# Shaping a nanobody interface against an enamine/imine deaminase

The target was an enamine/imine deaminase, an enzyme that hydrolyzes reactive intermediates of amino acid metabolism.

Target sequence: MKIERHHSQPRLSASVGYGDLIFLSGQTPVSSDDDIRQQTREVLAKIDALLAEAGSDNRHILSAQVWLKTMARDFAGFNEVWVAWMPEGHSPARAAVQAEMARPDILVEVMVTAVRS

Starting nanobody (VHH): EVQLVESGGGVVQPGGSLRLSCAASGFTSGPYAVYWYRQAAGIERELIASISASGATYYVDSVKGRFTISRDNSENTMYLQMNSLRAEDTGLYYCAAIYRIISGRRVSFEKYWGQGTLVTVSS

In silico complex, binder last:
């Protein structure tokens, strides 16, 4: 099987394919607004776009890692947006944890692994 | 240069309809997500509708069933159809969109904003 790398930079590729498996780099918001719901929608929109380019979608996510800057404040708002986005019966294996983010304005980062649809 | 320009705002009576347009120019690809925001006087701008590249939509409860977001990829234009307008819908309406920007080997996602179009609902 061949490793396919898309949108590669020195530090990372936006997606990496191996057979039917698709690995996305962690996605962060576009805006700096202090609004977890808006930031989550932006992150999920980027994930939608990258999955579609790789021949997949949010029905075919196998695993998701979620990092939140402030778990106590933002977990409920993140989950509201996540659940609304996730098709019924297609939720992935998921972990969500608090972490120090790369920049102080980042409230959420999500990294997914999916399978081609 | 790249820009988003809203149009279609105006004065309308309660119960009326308006169709807002958001025209994109200067971009080399279509948007990954499109958003409509509303800003009433004295209030922070709020997201009211969005549509992803895959066509998935979101609406805030106050507009669900009355507003419809759509996009025409062939014309780089995004729309908000607003029906059954109410006085509380009065405000400045902004479109925003996320575009993938490729510069050499770098790929980034950037959010762009229009300047807004005014909607006034009054009897």
């Amino acid at each position: 099987m061949k490793i396919e790398r898309h949108h590669s930079q020195p530090r990372l590729s936006a997606s990496v394919g191996y057979g039917d498996l698709i690995f996305l780099s962690g996605q962060t918001p576009v805006s700096s607004d202090d609004d977890i719901r808006q930031q989550t929608r932006e992150v999920l929109a980027k994930i939608d776009a990258l999955l579609a380019e790789a021949g997949s979608d949010n029905r075919h996510i196998l695993s998701a890692q979620v990092w939140l800057k402030t778990m106590a404040r933002d977990f409920a708002g993140f989950n509201e947006v996540w659940v609304a986005w996730m098709p019924e019966g297609h939720s992935p294996a998921r972990a969500a944890v608090q972490a120090e983010m790369a920049r102080p304005d980042i409230l959420v980062e999500v990294m997914v692994t999916a399978v081609r649809s | 240069e790249v820009q988003l320009v809203e149009s279609g705002g105006g004065v309308v009576q309660p119960g009326g309809s308006l169709r807002l347009s958001c025209a994109a120019s200067g971009f080399t690809s279509g948007p990954y997500a499109v958003y409509w925001y509303r800003q009433a006087a004295g209030i922070e701008r709020e997201l009211i509708a969005s549509i992803s590249a895959s066509g998935a939509t979101y609406y805030v409860d106050s507009v669900k069933g009355r507003f419809t977001i759509s996009r025409d990829n062939s014309e780089n234009t995004m729309y908000l159809q607003m029906n059954s307008l109410r006085a509380e819908d009065t405000g400045l309406y902004y479109c925003a969109a996320i575009y993938r920007i490729i510069s050499g080997r770098r790929v980034s996602f950037e959010k762009y904003w229009g300047q807004g179009t005014l909607v006034t609902v009054s009897s």

The site centered on a helical stretch of the target from Gln38 to Glu53, where long polar and charged side chains stood among alanines and leucine. Around it lay the loop segments His7 to Gln9 and Val30 to Asp33, and the helical residues Ala84 and Trp85.

Nothing was tested at the bench: all structures and outcomes were computed. Residues are numbered sequentially along each chain, without an antibody scheme. Each step mutated the best design so far, called the reference. The first reference was the starting nanobody, which could not be placed reliably on the target.

## CDR3 and the target's N-terminal loop

The first step was R105Y, and its predicted outcome was no real change in binding. The binder lacked a dependable pose with either arginine or tyrosine at this CDR3 position, so no contact could explain the result. Arg105 stayed.

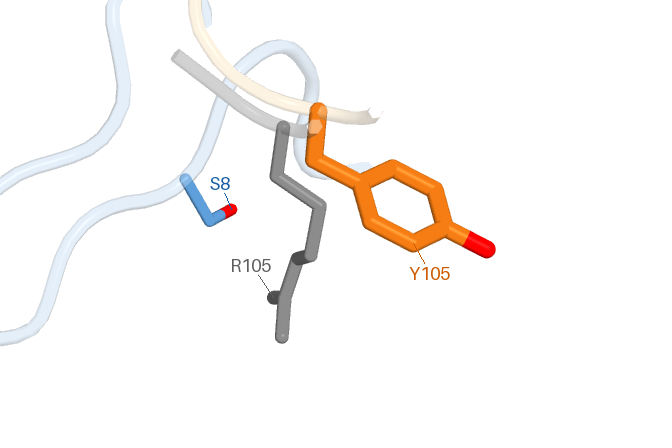
R105Y near target Ser8, with the old binder laid onto the new pose, the old side chain in gray, the new one in orange and the target residue in blue. Only one of the repeated predictions is pictured each time, with dashes for its possible hydrogen bonds; the text follows the consensus of the predictions, so the two can differ.

For V107L, also in CDR3, the computed call was better. The complex now had a credible pose, in which binder Leu107 rested against target His7 and Leu50. Leucine reaches one carbon farther than valine, which may have let it span the nonpolar surfaces of the loop and the helix. V107L became part of the reference.

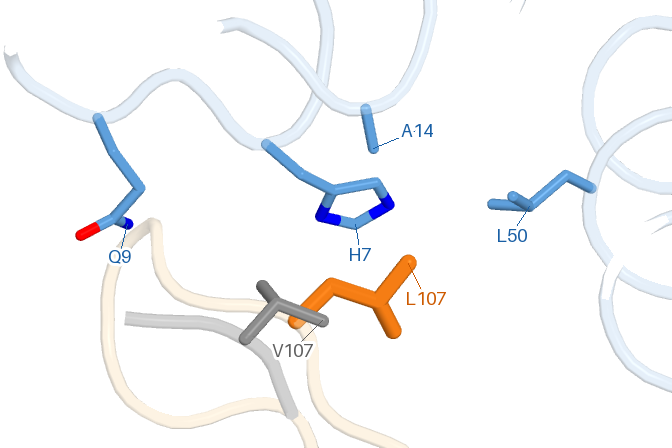
V107L with target His7, Gln9, Ala14 and Leu50.

With R105G in place, the target was predicted to be engaged about as well as by the reference. Binder Arg105 had formed a backbone hydrogen bond to target Gln9, whereas glycine made no lasting contact. Binder Ile102 also left target His7, and binder Leu107 left target Leu50. The contacts did not explain why these losses cost so little, but the arginine side chain appeared dispensable. The reference was unchanged.

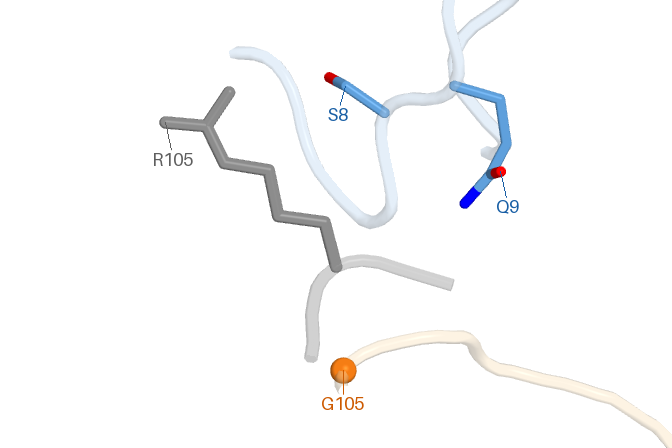
R105G beside target Ser8 and Gln9.

## The CDRs along the central helix

Carrying Y58W, the binder was expected to bind much like the reference. Tyrosine and tryptophan at this CDR2 position both lay against target Arg41. Aromatic rings pair well with the flat guanidinium group and aliphatic stem of arginine, and the larger ring apparently added nothing useful. Tyr58 was retained.

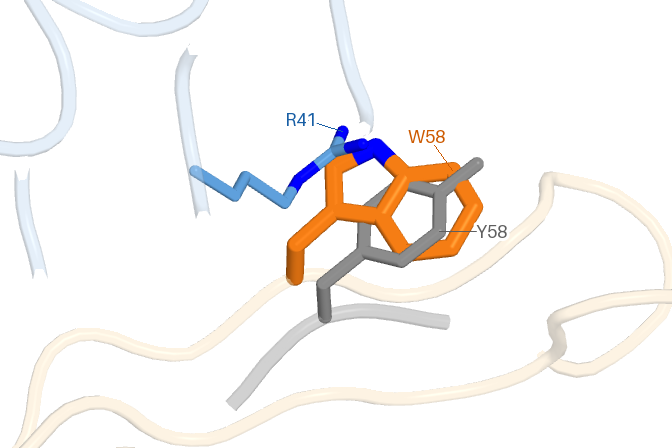
Y58W beside target Arg41.

Modeling suggested that R100I/I102D greatly loosened binding relative to the reference. In CDR3, Arg100 had formed a salt bridge with target Glu53, and Ile102 had leaned on target His7. The variant could no longer be placed with confidence. It had given up a complementary charge and put a carboxylate, which is costly to shield from water, at a packing position. Either could have mattered, and the pair was discarded.

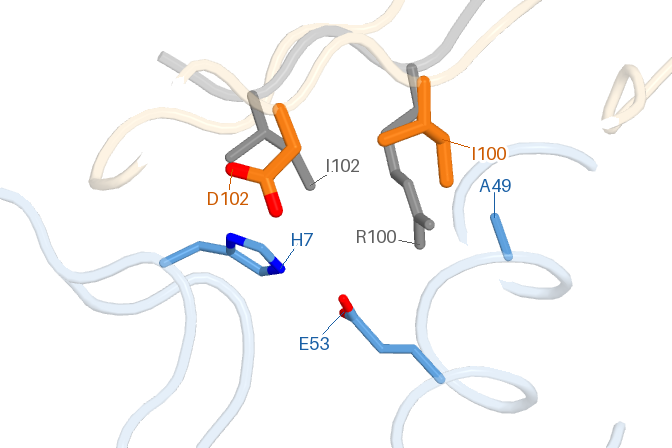
R100I/I102D with target His7, Ala49 and Glu53.

With the reference as the baseline, F109Y lowered predicted affinity. Phe109 in CDR3 had packed against target Lys46 and Ala49, and with tyrosine the pose became uncertain. A lysine stem and an alanine methyl offer a nonpolar surface, so the added hydroxyl may have been crowded or left without a hydrogen-bond partner. Phe109 was kept.

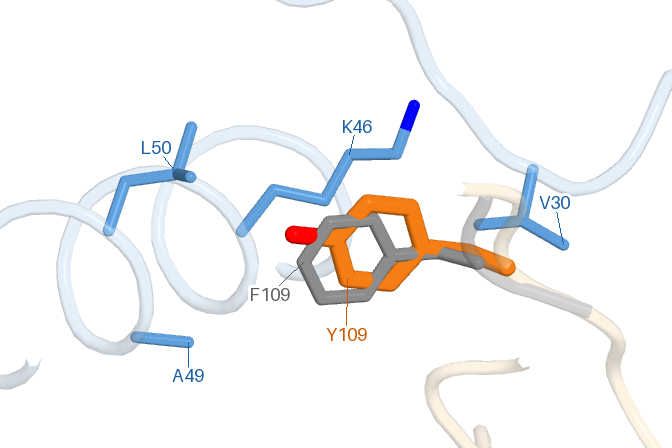
F109Y with target Val30, Lys46, Ala49 and Leu50.

The computed outcome of Y32I/F109L was a large loss of binding. Tyr32 in CDR1 and Phe109 in CDR3 had both covered target Ala49, with Phe109 also meeting Lys46, and no reliable pose remained without them. Alanine leaves room on a helix for broad rings, which branched aliphatic side chains may replace poorly. The share of each mutation was unknown, and neither was carried forward.

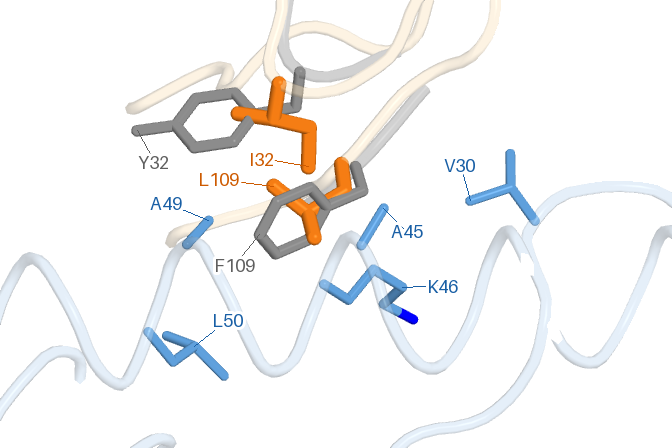
Y32I/F109L with target Val30, Ala45, Lys46, Ala49 and Leu50.

For A33L in CDR1, the predicted call was far better. Binder Ala33 had only grazed target Ala45, whereas leucine packed against target Arg41 and Glu42. Although charged at their tips, these residues have methylene stems that can support a hydrophobic neighbor.

Other contacts appeared too: binder Tyr35 packed against target Glu42 and hydrogen-bonded to it, and binder Lys111 hydrogen-bonded to target Ser31. Leucine probably filled a gap and helped the surrounding surface settle. A33L joined V107L in the reference.

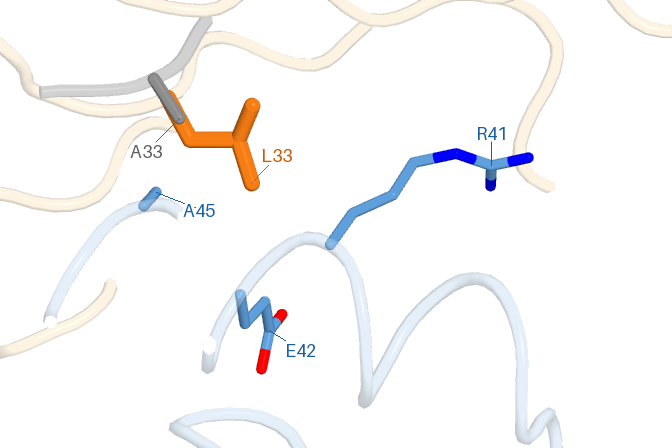
A33L with target Arg41, Glu42 and Ala45.

## CDR3 and CDR1 between the target's loops and helix

With R105G placed in this new reference, the target was again predicted to be engaged about equally well. The backbone hydrogen bond from binder Arg105 to target Gln9 gave way to a glancing touch. A neutral result in both backgrounds suggested that little depended on this side chain. The mutation was not adopted.

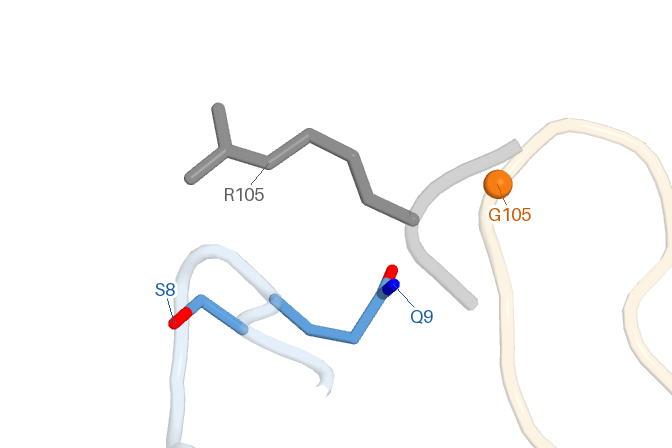
R105G with target Ser8 and Gln9.

Carrying L33P/R106D, the nanobody was predicted to be a far weaker binder than the reference. Binder Pro33 met target Ala45 in place of Arg41 and Glu42, while Asp106 in CDR3 only brushed target Gln9, against which Arg106 had packed. Binder Tyr32 lost target Ala49, and binder Tyr35 lost its packing and hydrogen bond with target Glu42.

New packing of binder Leu47 on target Arg41 and binder Phe109 on target Leu50 did not compensate. Proline is short and constrains the backbone, so it may have undone the fit of CDR1, though the charge reversal at 106 could also have contributed. Both were dropped.

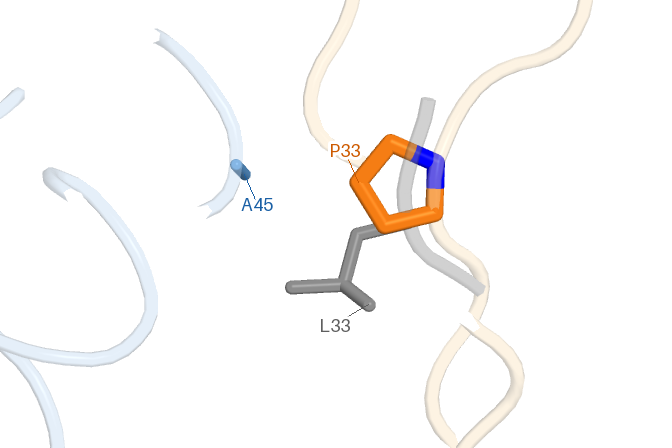
L33P near target Ala45, with the old binder laid onto the new pose.

The modeled complex suggested that E110M left binding essentially unchanged. Glutamate and methionine at this CDR3 position each only skimmed target Val30. A more hydrophobic side chain generally helps when it becomes buried, and this one apparently had little to bury against. Glu110 remained.

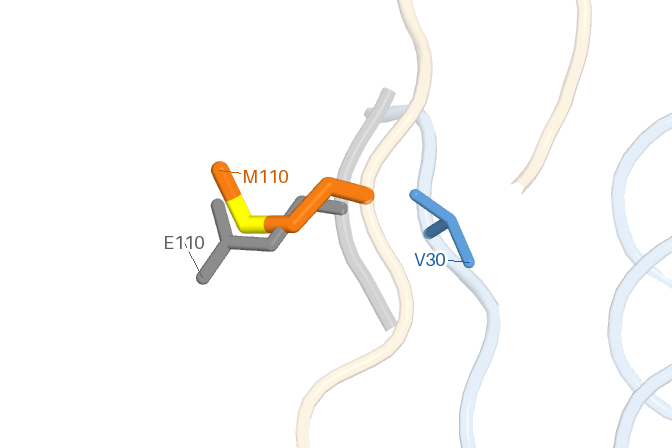
E110M beside target Val30.

Against the reference baseline, Y35K sharply lowered predicted affinity. Tyr35 in CDR1 had supplied both packing and a hydrogen bond to target Glu42, and the lysine variant had no trustworthy pose. Lysine near glutamate looks attractive on charge alone, but a flexible chain probably could not replace a rigid ring that holds its hydroxyl in position. Tyr35 stayed.

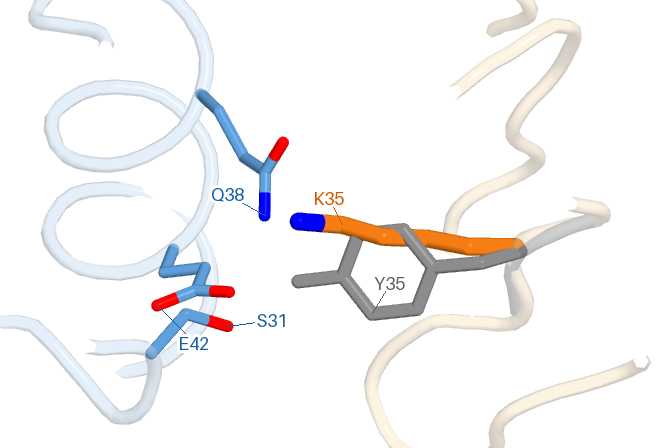
Y35K with target Ser31, Gln38 and Glu42, the variant laid onto the earlier design's pose.

## CDR2 and the surface around target Arg41

The predicted outcome of A56L/Y58F was a gain in binding. Binder Ala56 had made no consistent contact, but Leu56 reached target Ala84 and Trp85, whose methyl group and indole ring suit an aliphatic partner. Binder Phe58 lay against target Arg41 as tyrosine had, so that contact did not require the hydroxyl.

The new leucine packing offered a plausible explanation, but neither mutation was tried alone, and the credit belonged to the pair. Both entered the reference alongside A33L and V107L.

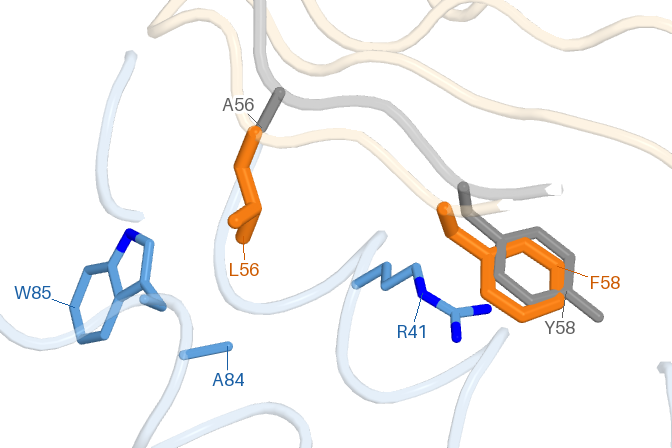
A56L/Y58F with target Arg41, Ala84 and Trp85.

## CDR1 and CDR3 from target Gln38 to Glu53

For Y35V, the computed call was far worse. In this reference, binder Tyr35 packed against target Gln38 and hydrogen-bonded to Glu42. Valine scarcely reached Gln38, and the binder's framework residue Tyr37 lost its own hydrogen bond to that glutamine. A new salt bridge between binder Lys111 and target Glu42 did not offset the loss. Valine presumably lacked both the reach and the polar tip needed here, and it was rejected.

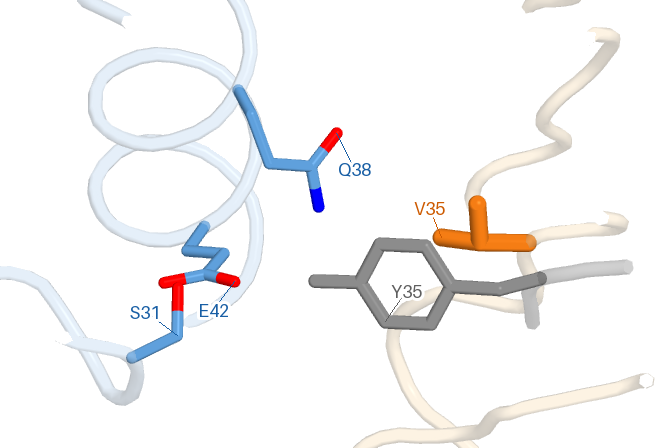
Y35V with target Ser31, Gln38 and Glu42.

With F109Q in place, the modeled binder engaged the target far less well than the reference did. The packing of binder Phe109 against target Lys46 and Ala49 disappeared, and the nanobody took a different pose, with Gln109 only lightly touching target Gln9 and Ala14. Together with F109Y, this suggested that a wholly nonpolar ring here helped set the binder's orientation. Phe109 was retained.

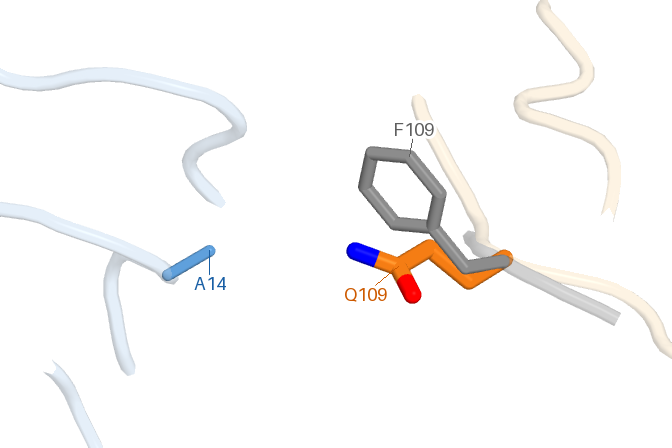
F109Q near target Ala14, with the old binder laid onto the new pose.

Carrying R100M, the binder was predicted to be about as strong as the reference. The salt bridge from binder Arg100 to target Glu53 dwindled to a faint contact. Elsewhere, binder Leu33 gained packing on target Ala45, while binder Tyr35 lost its packing on target Gln38.

Salt bridges often yield little net benefit because both charges must shed water to pair. The result also cast suspicion on I102D in the earlier R100I/I102D step, although the replacement at 100 and the background differed. Arg100 stayed.

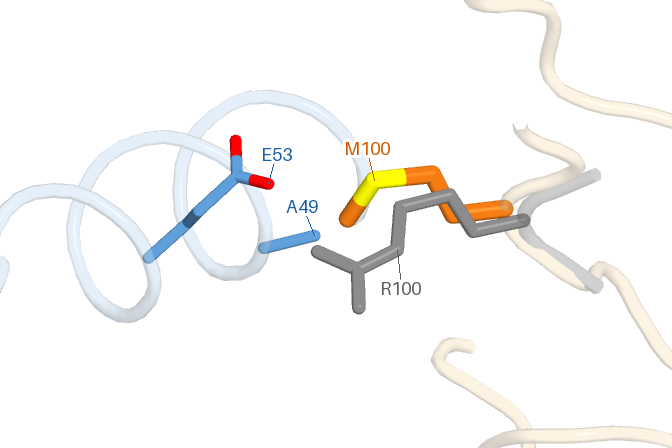
R100M with target Ala49 and Glu53.

The modeled complex suggested that Y35I loosened binding relative to the reference. Like valine, isoleucine made only marginal contact with target Gln38 and could not replace the hydrogen bond to Glu42. Binder Tyr37 again lost its bond to target Gln38, and binder Lys111 again paired with target Glu42. The penalty was smaller than with valine, perhaps owing to the extra bulk, though the contacts did not distinguish them. The reference stood.

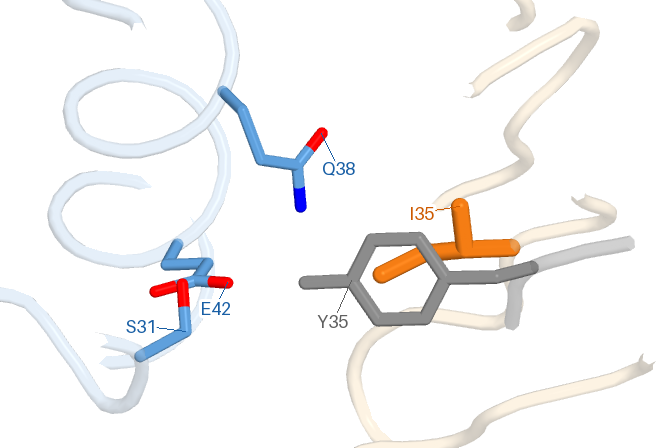
Y35I with target Ser31, Gln38 and Glu42.

## The whole interface

The best design carried A33L/A56L/Y58F/V107L. It was predicted to bind far better than the starting nanobody, and its interface was modeled with confidence.

Final sequence: EVQLVESGGGVVQPGGSLRLSCAASGFTSGPYLVYWYRQAAGIERELIASISASGLTFYVDSVKGRFTISRDNSENTMYLQMNSLRAEDTGLYYCAAIYRIISGRRLSFEKYWGQGTLVTVSS

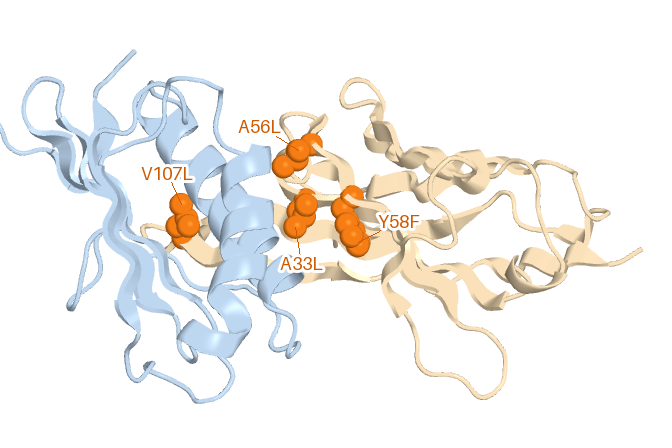
The whole final complex, with the target in pale blue, the binder in pale orange and the side chains that differ from the start as orange spheres.

The predictions favored a binder that covered the target's central helix with rings and aliphatic side chains. Binder position 109 did best with phenylalanine against target Lys46 and Ala49, with binder Tyr32 also lying on that alanine. Position 35 did best with tyrosine, which packed against target Gln38 and hydrogen-bonded to Glu42, while framework Tyr37 bonded to Gln38. At binder position 58, every aromatic residue tried maintained contact with target Arg41.

The predicted gains came with leucine in place of smaller residues: at binder position 33 against target Arg41 and Glu42, at 107 against target His7, and, together with Y58F, at 56 against target Ala84 and Trp85. Binder Ile98 on target Val30 and Glu42, and binder Ile102 on target His7, completed the packing, though neither was varied alone. Binder positions 100, 105 and 110 tolerated the single mutations tried but gained nothing from them.

The predictions argued against adding polarity at binder position 109, and against replacing Tyr35 with lysine or a branched aliphatic residue. They also disfavored R100I/I102D, Y32I/F109L and L33P/R106D as pairs. Despite the many charges at this site, modeled binding appeared to depend more on close nonpolar fit and well-placed hydrogen bonds than on salt bridges.